# Substitutions in a Minibinder Against a Bacillales Helix-Turn-Helix Protein

The target was a helix-turn-helix domain-containing protein from Bacillales.

Target sequence: MQFGGILKAVRQKAGFSQEELAHRLNMNQSDISKIETDRKVPDAFTFIQWIQLTNTPEVMMAFLYGIDAFTIMSDFIQTIPIGGFIAWLFS

Starting binder: SSPIEQLLQALMPFARDVEEDVIEDMKRFKRNAIAELARSTDPEERRELKRNIGILMLILIAREMAEAQ

Modelled complex:
């Protein structure tokens, strides 16, 4: 599972073109395009620099807390009326 | 408020501005990951799927919260 769409969104929110971000990362623009379309997996250093350059620490925190978020929300399924929340999860 | 709730609120400005086609892609990835989890028996694969679903849920819920304001 790759998250190219999230990386595209953080780049766009920061106002960088693919070419501008590539320059700052010392990468080719084609590498940025491949990462954003899930055709290439960025290494950990590239991912961290991408988040730092775009100033989106909340997105980094989402990646760090993802397993905890799944656990908490999975537990809520057992305690919440089933129709609306379950439908949302599978939509 | 809990750490997850604080993170959701921090994600709201970001999630508000995500383009709709990216949101739809994230929803599709979430549905696919949930389906894969239902049939997976490999513990490492299951952990990765759960983490990915959690990431997607955080951002998509923050989007819903931002739209409700």
């Amino acid at each position: 599972m790759q998250f190219g769409g999230i990386l595209k969104a953080v780049r766009q929110k920061a106002g960088f073109s693919q070419e501008e971000l590539a320059h700052r990362l010392n990468m080719n623009q084609s590498d940025i395009s491949k990462i954003e379309t899930d055709r290439k997996v960025p290494d950990a250093f590239t991912f961290i620099q991408w988040i730092q350059l775009t100033n989106t620490p909340e997105v980094m925190m989402a990646f760090l807390y993802g397993i905890d978020a799944f656990t908490i929300m999975s537990d809520f399924i057992q305690t919440i009326p089933i129709g609306g929340f379950i439908a949302w999860l599978f939509s | 408020s809990s750490p997850i709730e604080q993170l959701l609120q921090a994600l709201m400005p970001f999630a508000r501005d995500v383009e709709e086609d990216v949101i739809e892609d994230m929803k599709r990835f979430k549905r696919n990951a949930i389906a894969e989890l239902a049939r997976s028996t490999d513990p490492e694969e299951r952990r990765e799927l759960k983490r990915n679903i959690g990431i997607l849920m955080l951002i998509l819920i923050a989007r819903e919260m931002a739209e409700a304001q």

All structures and outcomes here are model predictions, untested by experiment.

## Step 1

Tyrosines in place of Asp17 and Ile55, applied to this binder, yielded a looser predicted binder. Tyr17 traded a salt bridge with target Lys13 for packing and a hydrogen bond to target Gln12's backbone. Tyr55 added target Ala62, but neighbouring binder residues lost target Phe3 and Ile6, suggesting crowding.

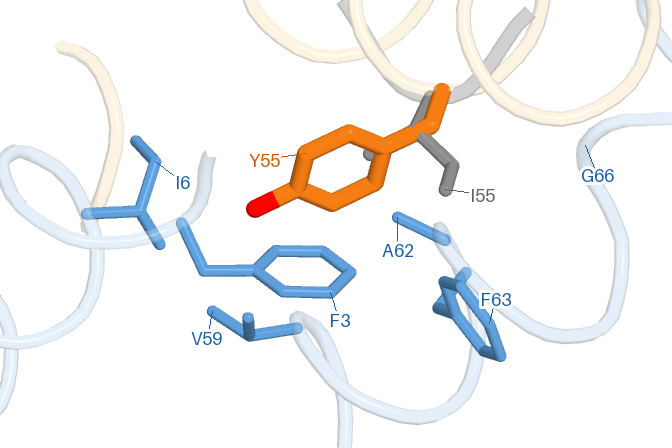
Tyrosine in place of Ile55 near target Phe3, Ala62 and Phe63, with the old side chain gray, the new orange and the target blue. Each close-up shows one of several predicted models, with close polar atoms joined by dashes; the text follows the consensus of the predictions, so the two can differ.

## Step 2

Histidine in place of Glu19 and tryptophan in place of Ile55 greatly weakened the predicted association. No reliable pose emerged. Loop residue Glu19 had only grazed the target, so suspicion fell on the bulky indole, replacing an isoleucine seated against target Phe3 and Phe63.

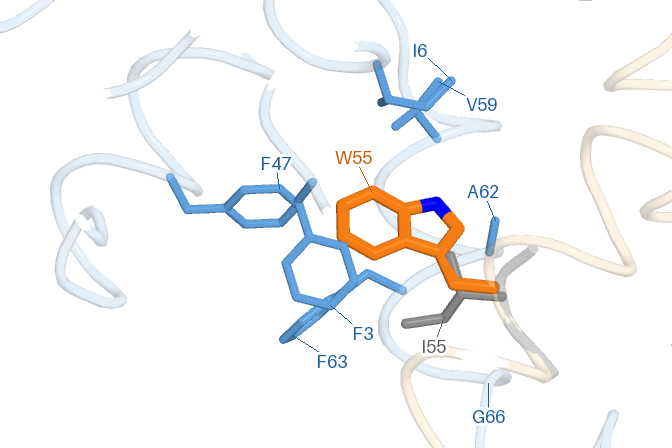
Tryptophan in place of Ile55 near target Phe3, Ala62 and Phe63.

## Step 3

The variant with arginine in place of Lys27 and methionine in place of Phe29 won decisively on predicted affinity, becoming the running best. In helix 2, position 27 still only brushed target Ser91. Met29 kept target Met1 and added Phe3, perhaps through its flexibility, although neither substitution was isolated.

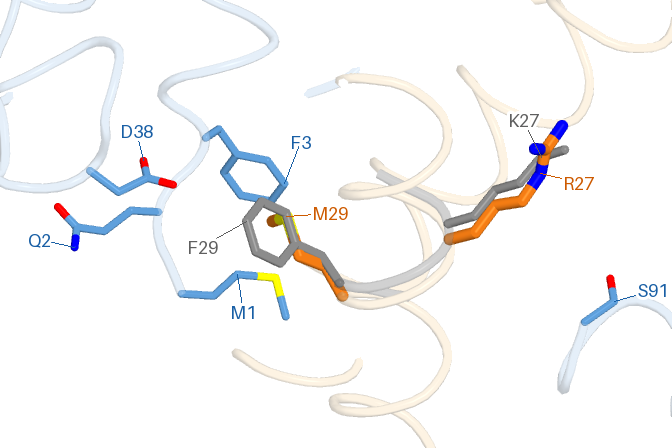
Methionine in place of Phe29 and arginine in place of Lys27, with target Met1, Phe3 and Ser91.

## Step 4

Aspartate in place of Asn52 and glycine in place of Ile61, both in helix 3, yielded a tighter predicted binder and were carried forward. Asp52 retained target Met1 and Phe3, while Gly61 gave up packing against target Met73 and Trp88. The contacts did not explain the gain.

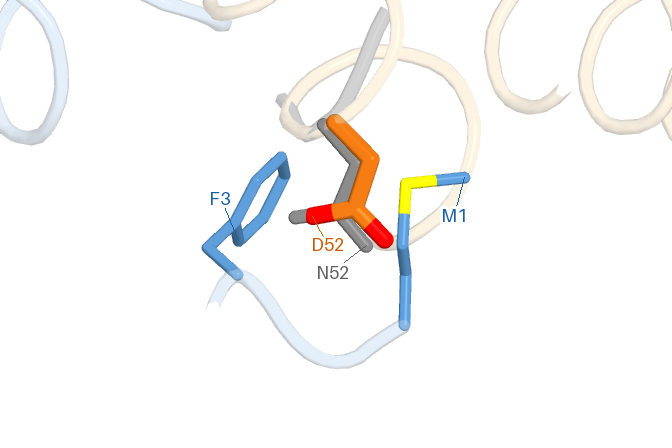
Aspartate in place of Asn52 beside target Met1 and Phe3.

## Step 5

Relative to the running best, leucines in place of Phe14 and Ile53 greatly weakened the modelled association. Leu53 preserved the contact with target Phe70. In helix 1, Leu14 held target Ala9 and Val10 but lost Lys13 and Val59, suggesting that this patch needed the broader ring.

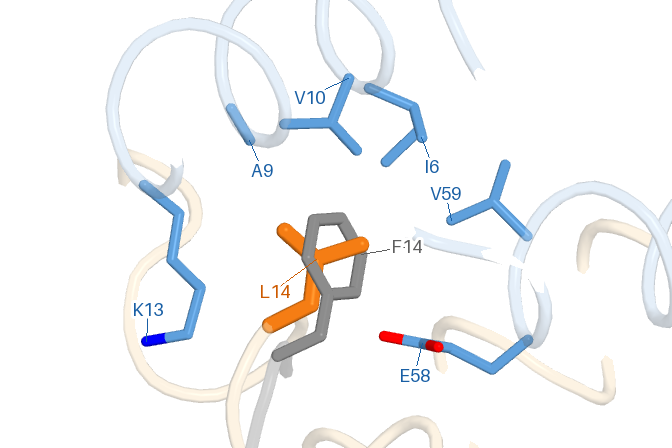
Leucine in place of Phe14 near target Ala9, Val10, Lys13 and Val59.

## Step 6

The variant with glutamate in place of Asp52 and phenylalanine in place of Ile55 lost heavily on predicted affinity. Despite its unchanged charge, the longer Glu52 let go of target Met1 and Phe3. Phe55 added target Val59 and Ala62, but binder Phe14 and Val18 lost contacts, possibly through displacement.

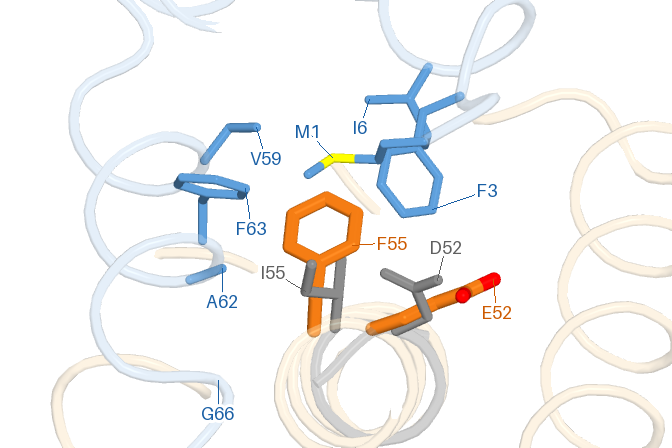
Phenylalanine in place of Ile55 and glutamate in place of Asp52, with target Met1, Phe3 and Phe63.

## Step 7

Serine in place of Leu7 and phenylalanine in place of Met29 yielded a much looser predicted binder. Small, polar Ser7 abandoned leucine's packing against target Glu58, Met61 and Tyr65. Phe29 exchanged target Met1 for Gln2. Either substitution could have been costly.

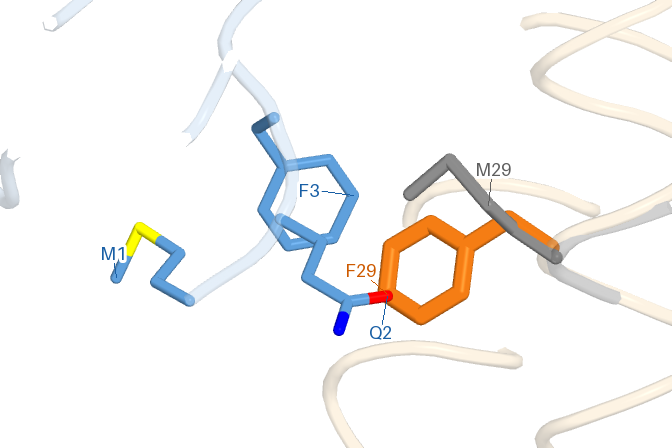
Phenylalanine in place of Met29 beside target Met1, Gln2 and Phe3.

## Step 8

Glutamine in place of Phe14 and phenylalanine in place of Ile34 sharply weakened the predicted association, leaving no dependable pose. Ile34 had merely skimmed target Phe90. Phe14 had covered target Val10 and Val59, greasy side chains for which a polar amide was probably a poor partner.

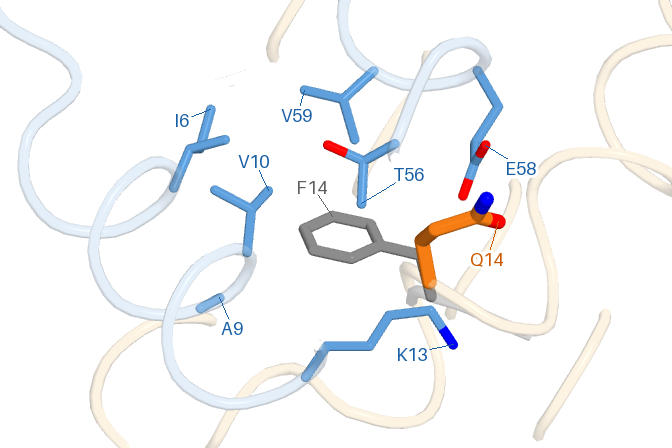
Glutamine in place of Phe14, overlaid on the earlier pose near target Val10 and Val59.

## Step 9

The variant with lysine in place of Phe14 and isoleucine in place of Val22 lost heavily on computed affinity. Its placement was uncertain. Ile22 enlarged a residue resting on target Gly5, while Lys14 presumably brought positive charge to a nonpolar patch beside target Lys13.

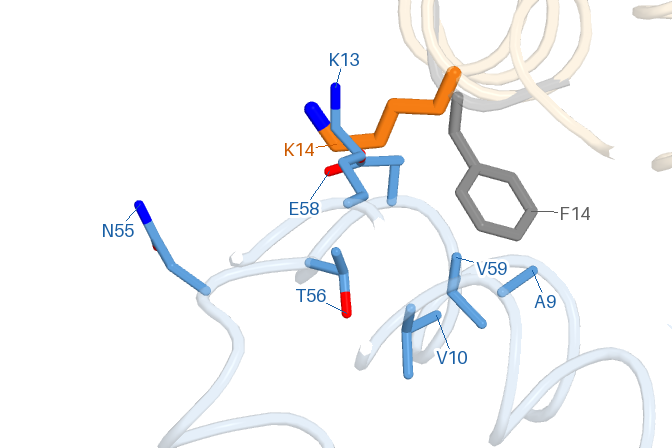
Lysine in place of Phe14, overlaid on the earlier pose near target Val10, Lys13 and Val59.

## Step 10

Leucine in place of Ile4 and alanine in place of Ile55 yielded a much looser predicted binder. Leu4 made no lasting contact where isoleucine had packed against target Ala69 and Ile72. Ala55 kept target Phe63 and exchanged Phe3 for Ala62. Their separate costs were unresolved.

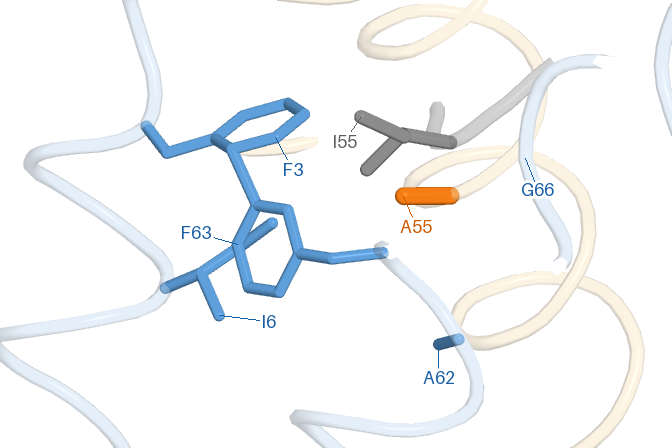
Alanine in place of Ile55 near target Phe3, Ala62 and Phe63.

## Step 11

Aspartate in place of Met29 and alanine in place of Ile55 strengthened the predicted association, giving a new running best. Asp29 left target Met1 and Phe3, packed against Gln2 and hydrogen-bonded to the Gly5 backbone, despite the like charge of nearby target Asp38. Carboxylates suit exposed backbone amides at the start of a helix, which may have helped. Ala55 made the same contacts as in step 10, so its effect apparently depended on the accompanying substitution.

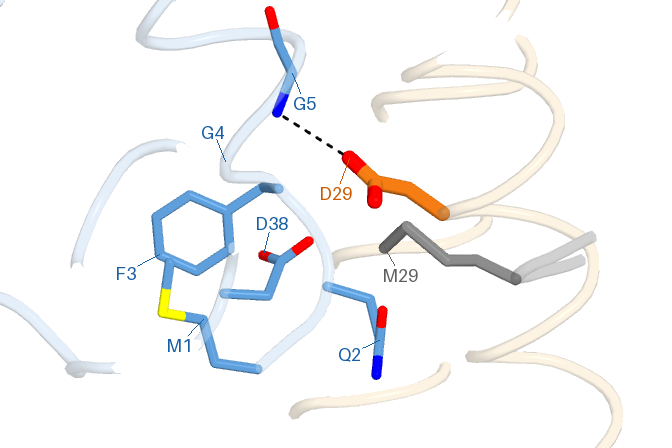
Aspartate in place of Met29 near target Gln2, Gly5 and Asp38.

## Step 12

Against the running best, the variant with proline in place of Leu11 and glutamate in place of Arg31 lost heavily on predicted affinity. No trustworthy pose remained. Leu11 had packed against target Glu58, and Arg31 against target Phe90. Proline, lacking a backbone amide hydrogen, may have disrupted helix 1.

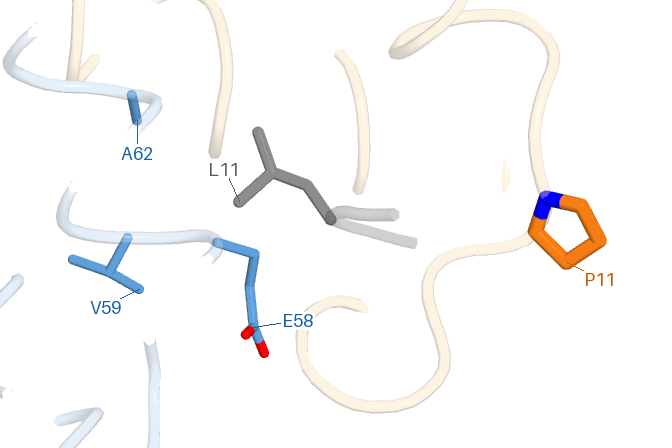
Proline in place of Leu11, overlaid on the earlier pose near target Glu58, Val59 and Ala62.

## Step 13

Valine in place of Arg51 and glutamate in place of Leu56 yielded a predicted binder about equivalent to the running best, which was retained. Val51 still met target Phe63 and Ile67, and Glu56 still met target Ile6. The side chains' carbon portions may have sufficed regardless of charge.

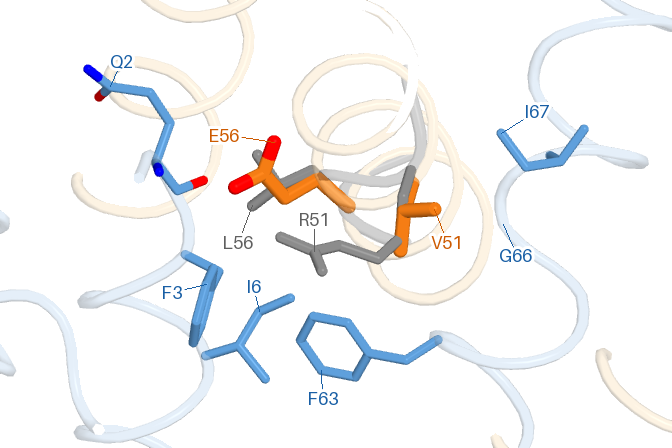
Valine in place of Arg51 and glutamate in place of Leu56, with target Ile6, Phe63 and Ile67.

## Step 14

Tyrosine in place of Pro13 and valine in place of Arg27 weakened the modelled association. Tyr13 gained only a glancing contact with target Lys13, while Val27 largely withdrew from target Ser91. Binder Pro3 also lost target Tyr65, but no single cause stood out.

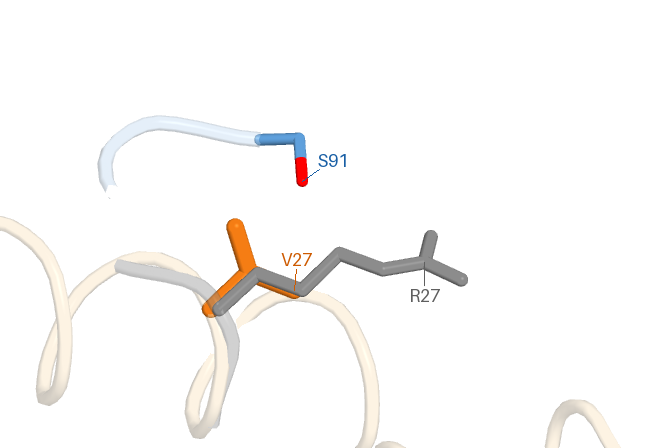
Valine in place of Arg27 beside target Ser91.

## Step 15

The variant with proline in place of Glu19 and phenylalanine in place of Ala55 lost heavily on predicted affinity. Pro19 shed a marginal contact with target Gln12. Phe55 added target Met1, Phe3 and Val59, yet binder Phe14 lost target Lys13 and Thr56. The ring may have wedged the partners apart, though proline could also have distorted the loop.

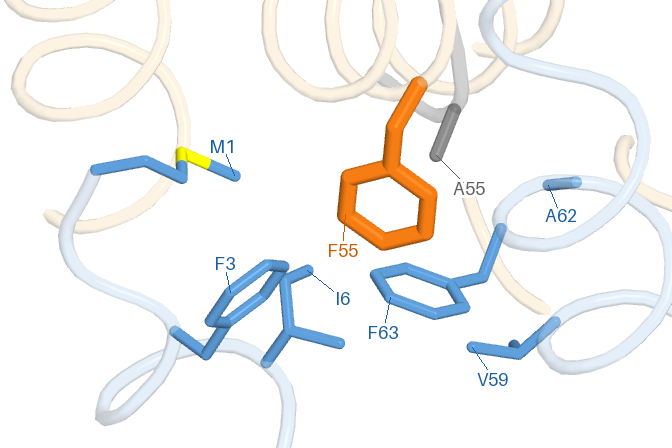
Phenylalanine in place of Ala55 among target Phe3, Val59, Ala62 and Phe63.

## Step 16

Leucine in place of Arg27 and glutamate in place of Arg47 yielded a predicted binder comparable to the running best and were not kept. Their contacts with target Ser91 and Ile67, respectively, faded, suggesting that both were peripheral. Binder Lys30 lost its hydrogen bond to target Trp88's backbone, as in step 14, so that loss alone seemed insufficient to explain the earlier decline.

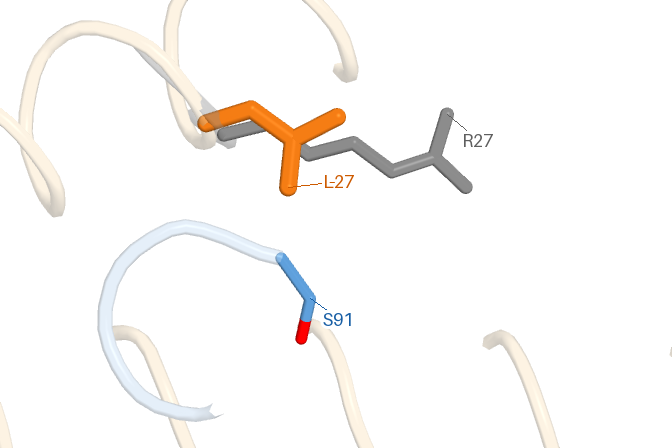
Leucine in place of Arg27 beside target Ser91.

## Step 17

Tyrosine in place of Asp17 and alanine in place of Val18 greatly weakened the predicted association. Asp17 no longer had a stable partner, and Tyr17 reached target Gln12 and Lys13. However, Ala18 scarcely reached target Ala9, and binder Phe14 lost target Thr56 and Glu58. Valine may have helped seat the ring.

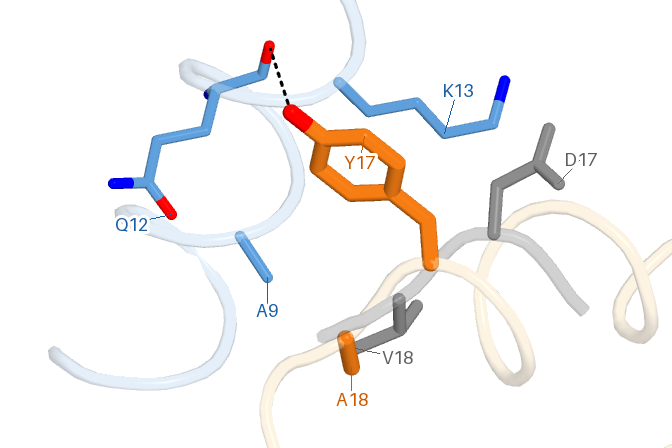
Tyrosine in place of Asp17 and alanine in place of Val18, with target Ala9, Gln12 and Lys13.

## Step 18

The variant with lysine in place of Leu58 and phenylalanine in place of Ile59 lost heavily on predicted affinity. It could not be placed reliably. Leu58 had packed against target Ala62, Tyr65 and Ala69, and Ile59 against target Ile6. Buried charge, excess bulk or both were plausible causes.

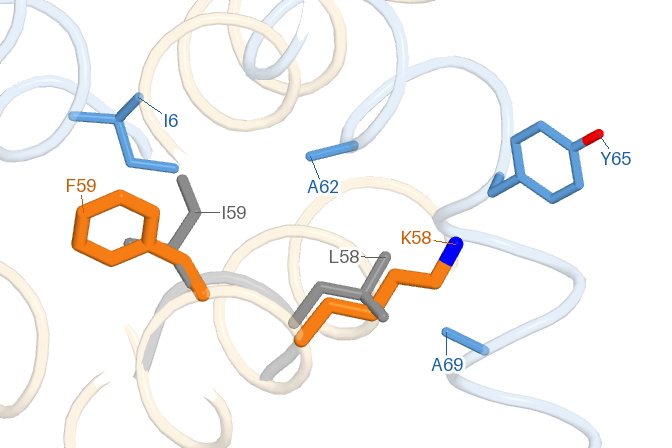
Lysine in place of Leu58 and phenylalanine in place of Ile59, overlaid on the earlier pose near target Ile6, Ala62, Tyr65 and Ala69.

## The Final Design

The best design came from step 11 and carried Arg27, Asp29, Asp52, Ala55 and Gly61. It was predicted to bind far better than the start, with a confidently modelled interface.

Final binder: SSPIEQLLQALMPFARDVEEDVIEDMRRDKRNAIAELARSTDPEERRELKRDIGALMLILGAREMAEAQ

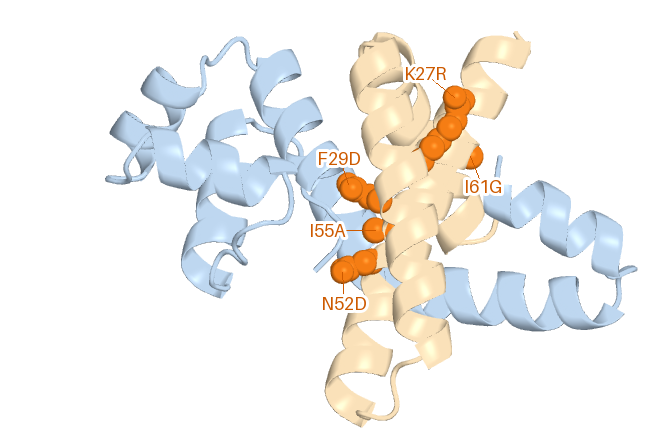
The final complex, with the target pale blue, the binder pale orange and side chains that differ from the start as orange spheres.

Because substitutions came in pairs, individual preferences remained inferences. The predictions favored nonpolar coverage of the target's helices: binder Phe14 over target Val10 and Val59, Leu7 against target Met61 and Tyr65, Val18 against target Ala9, Leu58 against target Ala62 and Ala69, and Ile59 against target Ile6. Near target Gln2, they favored short carboxylates at binder positions 29 and 52, both hydrogen-bonded to the target's backbone in the final model. Alongside Asp29, alanine suited binder position 55, facing target Ala62 and Phe63. Binder positions 27, 47, 51 and 56 appeared more tolerant.

The predictions argued against aromatic rings at binder position 55, smaller or polar replacements for Phe14, proline at 11 and lysine at 58. They favored side chains that fitted without disturbing their neighbours, even over those that touched more of the target.